A nanobody against a MaoC family dehydratase, edit by edit

The target was a MaoC family dehydratase from a Dehalococcoidia bacterium, possibly one domain of it: MSTTLPPLTEETAKPGTALNGYDRTITRSDIETFVGRTGEDIGSYEEGGALSVPTGMLMGLYGPLIHGTFHYEAGVHVSSDLTVTRIPRAEEPLHIGGEVLELFEKNGNKYVTFSVEVDSAAGERLARVEHTSIYALRKRST

The starting binder was this nanobody: EVQLVESGGGVVQPGGSLRLSCVASRIVPLGTFIAWYRQTPGNQRDWLATIAKGGDAYYADSVKGRFTVSRDNAKNTVYLQMNSLRPEDTALYYCRDIGRGYWGQGTLVTVSS

Backbone model:
Amino acid sequence: MSTTLPPLTEETAKPGTALNGYDRTITRSDIETFVGRTGEDIGSYEEGGALSVPTGMLMGLYGPLIHGTFHYEAGVHVSSDLTVTRIPRAEEPLHIGGEVLELFEKNGNKYVTFSVEVDSAAGERLARVEHTSIYALRKRST
Amino acid sequence: EVQLVESGGGVVQPGGSLRLSCVASRIVPLGTFIAWYRQTPGNQRDWLATIAKGGDAYYADSVKGRFTVSRDNAKNTVYLQMNSLRPEDTALYYCRDIGRGYWGQGTLVTVSS
């Protein structure tokens, strides 16, 4: 029997609800793929023999977090607020966690704001994203 | 209340071995990254090792080759096997659930003649 995730609702996603965390190692190959799509030079992320993860890739870490916790039809990305203490390096093992910060309604659309917290294997907080998405669009009369 | 409980500390001679355990409450299972730290008086807590849920392990250079971290998910327990102990390994040893931010109370390891 398949495990089904709970729907994202005001009942299931109260502020303070922990999201289902996951481990991620962002490889050089992952970074090469990313910069190939954006047209950037990978050399922009290399210094002293170390390759840093582009901050644009940190903005994408929310997906497995929220979709690994809740089921909902489609999210519409509204905003992301990134804070970086130290940029993760390629091949560095990371833990991605977070929690629901806020649910609100505006003009009939329902919004969720949640944190995306990036920690090193040594337990250092490297980055945090406050991500806001619409999780339920305004319904129109038929 | 969720707690992490370390055990297995004690007094051992240089060159000896100890195995530490970290057990989480059965109500809240261990997270994906579980780490060991140690602290000596007047110093910050030093990271030693981390084990992922799938069994991948990561070590600080200072303990690589001497310490081994392992986990038993069915028992909700992480272990730290410490071999070839030295007087400078004398410290209070803590486990931590990195994703949840929980710390244990610590277990004392003393390495002396």

The site combined the target's strand residues Asp23, Leu94, His95, Asp119 and Ser120 with its loop residues Pro93, Ala121, Ala122 and Gly123. The nanobody met it with all three CDR loops and with framework residues Tyr37 and Trp47. Numbering runs sequentially along each chain, not by an antibody scheme.

Nothing here was measured: the structures were predicted, and every effect on binding was judged from how a model rated the interface. A script edited the binder, and each mutant was compared with the parent sequence, meaning the best design up to that point.

1. We begin with threonine 32 to tyrosine, alanine 52 to asparagine and arginine 100 to leucine, which gave a large predicted loss. Thr32, in CDR1, had hydrogen-bonded to the target's Asp23 and His95, while Ala52 only grazed Asp23 and Arg100 had no lasting contact. The model could not place this mutant with confidence. A bulky ring may have disrupted those bonds, but the edits were not separated.

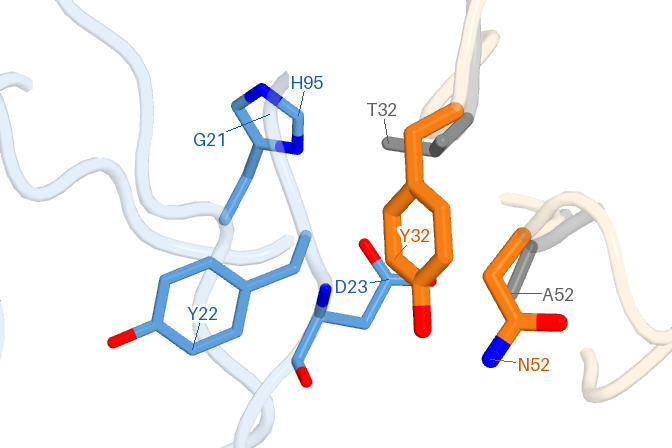
Threonine 32 to tyrosine and alanine 52 to asparagine near Asp23 and His95, with old side chains gray, new ones orange and target residues blue. These views use one predicted model apiece and draw its polar contacts as dashes; the text counts only contacts that most of the models share.

2. Threonine 50 to alanine, lysine 53 to serine and tyrosine 58 to asparagine, all in CDR2, made the nanobody far less likely to bind, by the model. Thr50 had hydrogen-bonded to the backbone of the target's Ala121, Tyr58 had rested against Pro93 and Ala121, and Lys53 had just brushed Asp23. No reliable pose remained, perhaps because a hydroxyl and a ring were removed together.

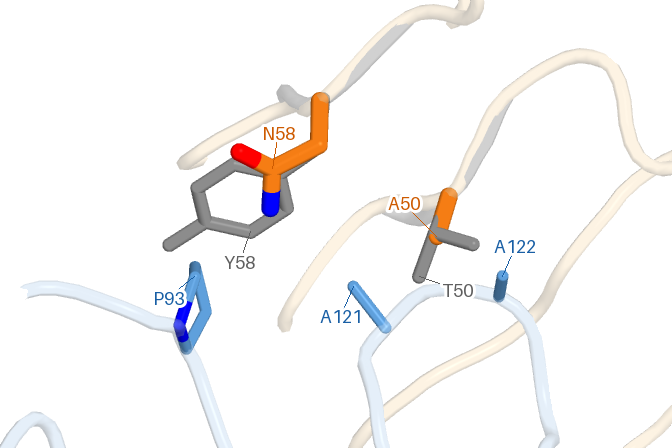
Tyrosine 58 to asparagine and threonine 50 to alanine, with target Pro93, Ala121 and Ala122.

3. Isoleucine 98 to tryptophan, in CDR3, was predicted to diminish binding sharply. Ile98 had lain against the target's Gly123, and with tryptophan the model found no convincing arrangement. Glycine lets a neighbor come right up to the backbone, so there may have been no room for a broad double ring.

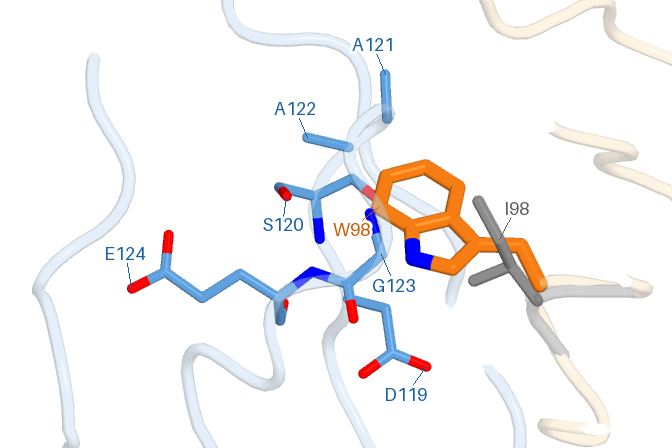
Isoleucine 98 to tryptophan beside target residues Asp119 through Glu124.

4. Next came isoleucine 34 to valine, alanine 52 to threonine and arginine 100 to leucine, for a steep predicted loss. Of the original residues, only Ala52 had touched the target, lightly, at Asp23. The mutant's placement was uncertain, and such sparse contacts did not explain why.

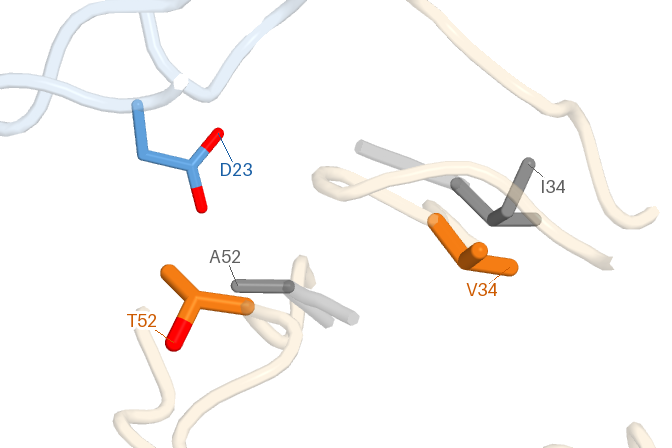
Alanine 52 to threonine and isoleucine 34 to valine, with target Asp23.

5. With threonine 32 to valine, phenylalanine 33 to tyrosine and arginine 96 to phenylalanine, the model found binding much less likely. Phe33, in CDR1, had nestled among the target's Asp23, Pro93, Leu94, His95 and Ala121, while Arg96 had skimmed Gly123. Valine could not make Thr32's side-chain hydrogen bonds, and tyrosine added a hydroxyl to a packed spot. Any of the edits might have left the pose unresolved.

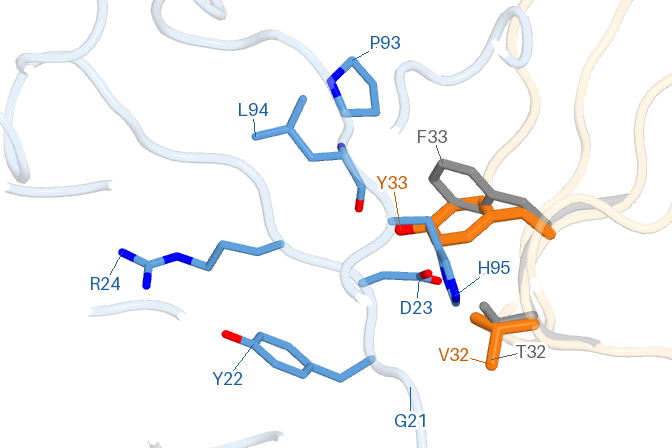
Phenylalanine 33 to tyrosine and threonine 32 to valine, with target Asp23, Pro93, Leu94 and His95.

6. Threonine 50 to serine, on its own, brought a large predicted loss. Thr50 had both hydrogen-bonded to and packed against the target's Ala121. Serine kept the hydroxyl, yet yielded no trustworthy pose. That suggested the methyl group mattered, either for packing or for holding the hydroxyl in position.

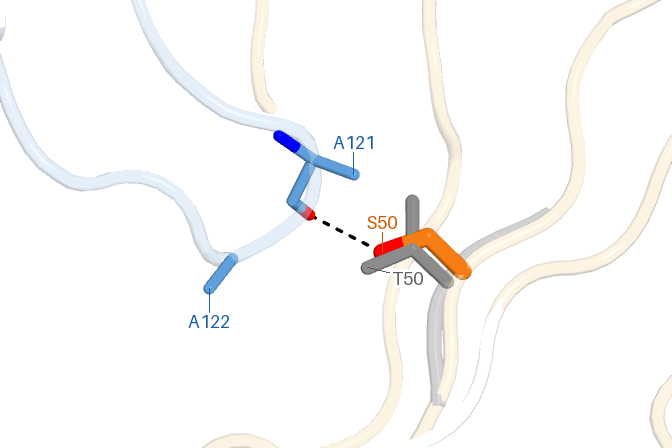
Threonine 50 to serine beside target Ala121 and Ala122.

7. Threonine 50 to isoleucine was predicted to diminish binding greatly. Isoleucine kept the branched shape, but it was larger and had no hydroxyl for the backbone of the target's Ala121, and the model could not settle on a complex. Taken with serine, this implied that the position needed threonine's particular mix of shape and polarity.

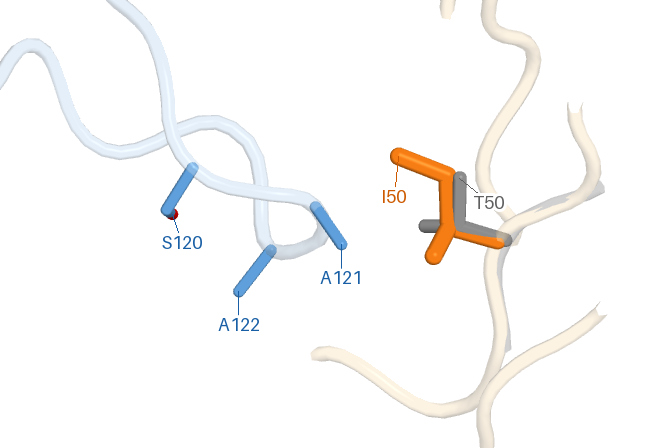
Threonine 50 to isoleucine, with target Ser120, Ala121 and Ala122.

8. Phenylalanine 33 to methionine produced a predicted gain. Met33 kept the packing against the target's Asp23, Pro93, Leu94 and His95, though it gave up Ala121. A flexible, nonpolar chain may have adapted well to this surface, but the contacts alone did not account for the improvement. This mutant became the parent sequence.

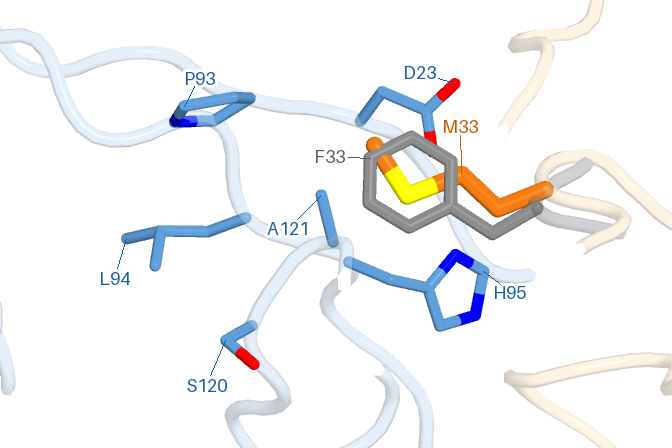
Phenylalanine 33 to methionine among target Asp23, Pro93, Leu94, His95 and Ala121.

9. Tyrosine 58 to asparagine, now by itself, left the nanobody far less likely to bind, by the model. The ring had covered the target's Pro93 and Ala121, and without it no dependable pose emerged. Aromatic rings pair well with proline, and a short polar amide probably could not replace that surface.

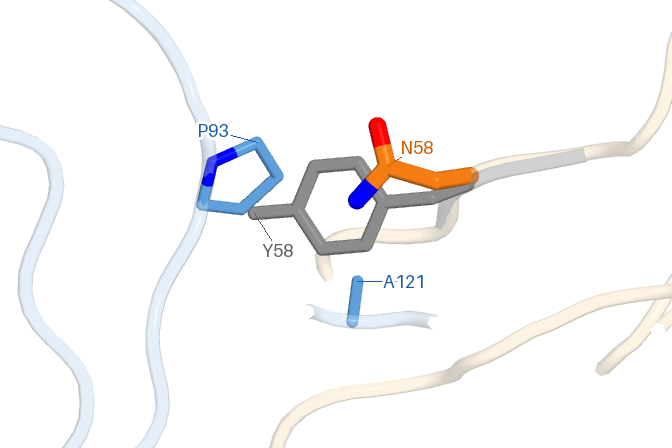
Tyrosine 58 to asparagine next to target Pro93 and Ala121.

10. A heavy predicted loss followed alanine 35 to serine, threonine 50 to arginine and lysine 53 to threonine. Ala35 and Lys53 had had little or no contact, whereas Thr50 had held the target's Ala121. The mutant could not be placed reliably. A long, charged arginine at that close contact was the natural suspect, though it was not tested alone.

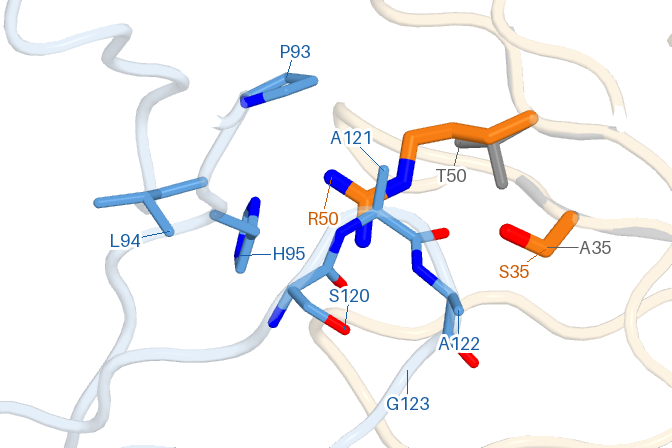
Threonine 50 to arginine and alanine 35 to serine, with target Pro93 through His95 and Ser120 through Gly123.

11. Threonine 32 to serine left predicted binding essentially unchanged. Ser32 made the same hydrogen bonds to the target's Asp23 and His95, so here, unlike at position 50, the methyl group appeared dispensable. The parent sequence kept Thr32.

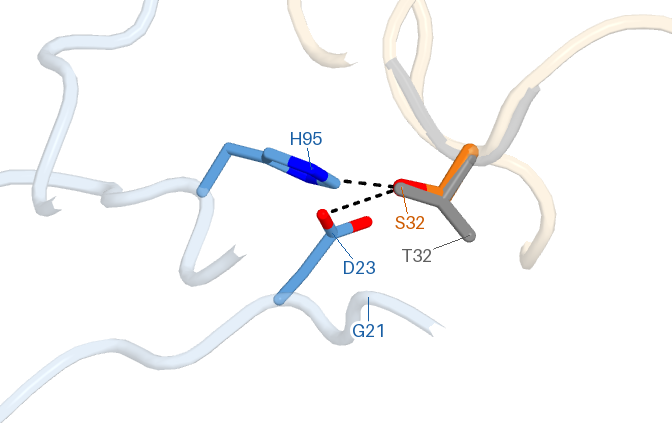
Threonine 32 to serine, with target Gly21, Asp23 and His95.

12. Methionine 33 to glutamate was predicted to diminish binding severely. Met33 had sat against the target's Asp23, Pro93, Leu94 and His95, while the mutant had no credible pose. Glutamate was similar in length, but its negative charge probably suited neither the nonpolar residues nor the nearby aspartate.

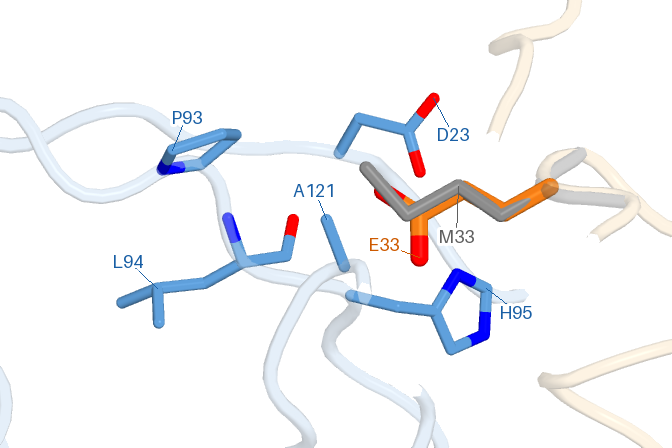
Methionine 33 to glutamate among target Asp23, Pro93, Leu94 and His95.

13. For isoleucine 98 to leucine, the result was a large predicted loss. In this parent sequence, Ile98 had fitted against the target's Asp119, Ala121 and Gly123, and leucine left the pose in doubt. The two residues are equal in size but branch at different points, so, together with tryptophan, this suggested that exact shape mattered more than greasiness.

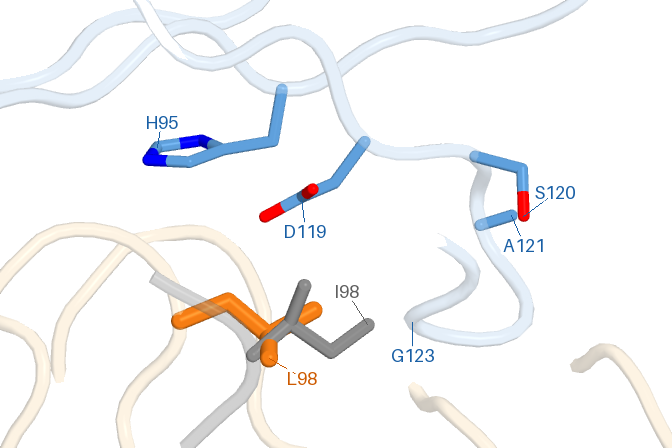
Isoleucine 98 to leucine beside target Asp119, Ala121 and Gly123.

14. Threonine 50 to valine, alanine 52 to arginine and tyrosine 58 to alanine made binding much less likely, by the model. The edits removed the hydroxyl that had bonded to the target's Ala121 and the ring that had lain on Pro93, and they added bulk near Asp23. No firm pose was found, and the blame could not be divided.

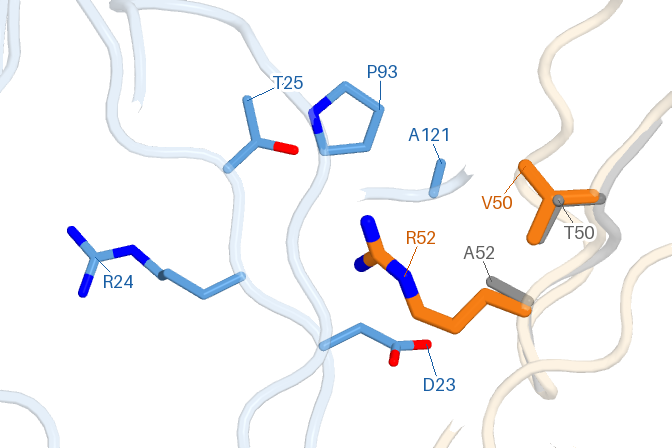
Alanine 52 to arginine and threonine 50 to valine, with target Asp23, Pro93 and Ala121.

15. Threonine 50 to isoleucine, arginine 96 to threonine and glycine 99 to leucine were together predicted to diminish binding steeply. In the parent sequence, Arg96 had hydrogen-bonded to the backbone of the target's Gly123, and Gly99 had grazed His95. The model gave no assured placement. Since Ile50 alone had already brought a large predicted loss, we learned little about the two CDR3 edits.

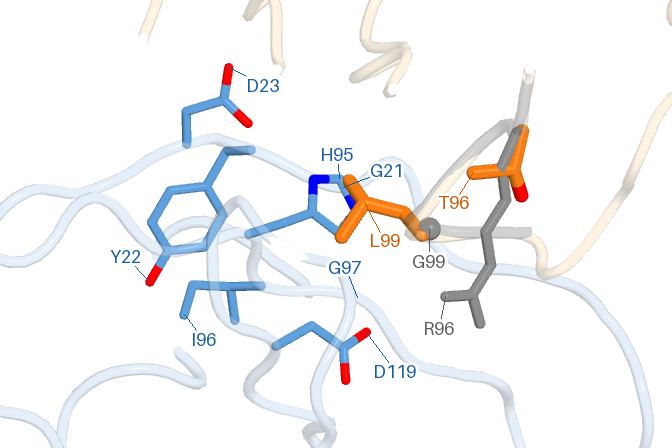
Glycine 99 to leucine and arginine 96 to threonine, with target Asp23, His95 and Asp119.

16. Threonine 32 to serine, methionine 33 to phenylalanine and glycine 101 to aspartate were predicted to boost binding. Ser32 kept the hydrogen bond to the target's Asp23 but lost the one to His95. The restored Phe33 retained methionine's contacts and also reached Ser120 and Ala121. Position 101, in CDR3, made no lasting contact before or after. Because serine alone had been neutral and phenylalanine had earlier trailed methionine, an indirect effect of Asp101 or of the combination was plausible but unproven. This mutant became the parent sequence.

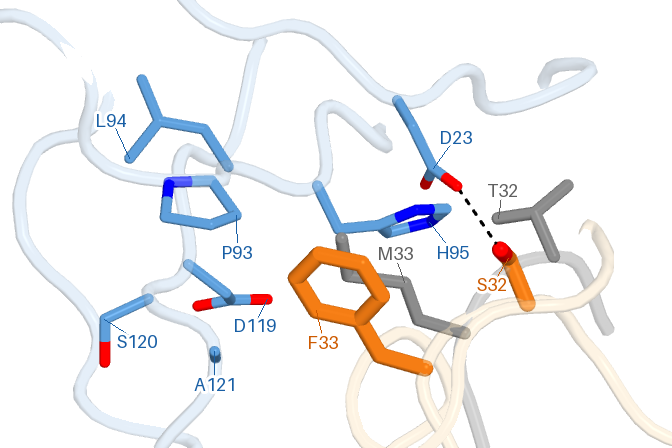
Methionine 33 to phenylalanine and threonine 32 to serine, with target Asp23, His95, Ser120 and Ala121.

17. Phenylalanine 33 to valine gave a large predicted loss. The ring had stretched across the target's Asp23, Pro93, Leu94, His95, Ser120 and Ala121, and with valine the pose became uncertain. Although nonpolar, valine was probably too short to cover what phenylalanine or methionine could.

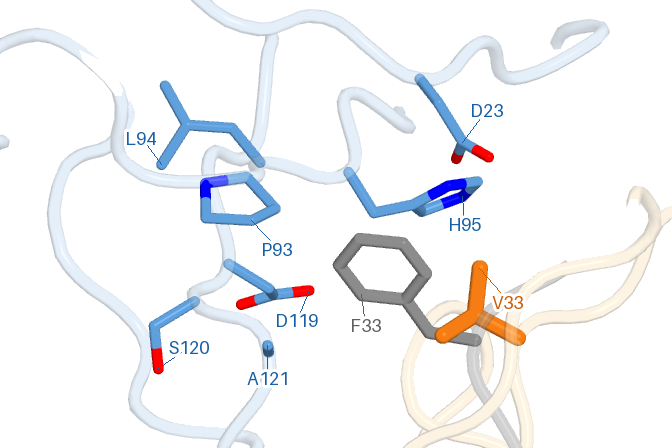
Phenylalanine 33 to valine, with target Asp23, Pro93, Leu94, His95 and Ala121.

The best design overall was therefore mutant 16: EVQLVESGGGVVQPGGSLRLSCVASRIVPLGSFIAWYRQTPGNQRDWLATIAKGGDAYYADSVKGRFTVSRDNAKNTVYLQMNSLRPEDTALYYCRDIGRDYWGQGTLVTVSS

It differed from the start only by threonine 32 to serine and glycine 101 to aspartate. By the model it was far more likely to bind than the starting nanobody, although its interface was predicted with only moderate confidence.

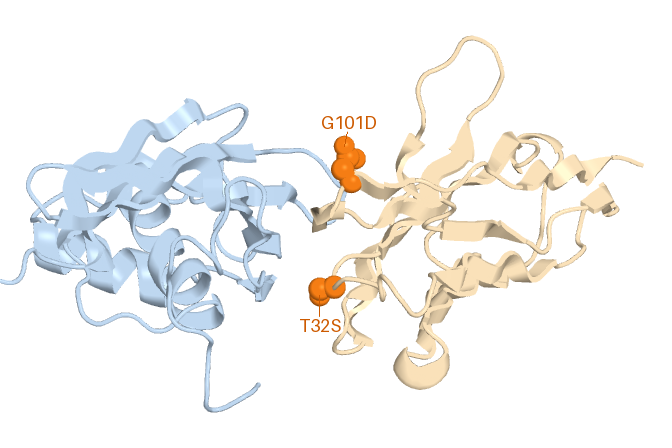
The whole final complex, with the target pale blue, the binder pale orange and side chains that differ from the start as orange spheres.

So what did this target want? The predictions favored a binder that hydrogen-bonded to the backbone of the target's loop: Trp47 and Thr50 to Ala121, Tyr37 to Ala122, and Arg96 to Gly123. Among these, Tyr37 and Trp47 were never varied, and Arg96 never alone.

Around those bonds, the predictions favored closely fitted packing, with phenylalanine or methionine at binder position 33, tyrosine at 58 over the target's Pro93, and isoleucine at 98 against Gly123. Position 32 suited a small hydroxyl side chain facing the target's Asp23, and Asp101 belonged to the best combination without a clear role. The predictions argued against a negative charge or a short side chain at 33, losing the ring at 58, and reshaping Thr50 or Ile98, even with a close chemical relative.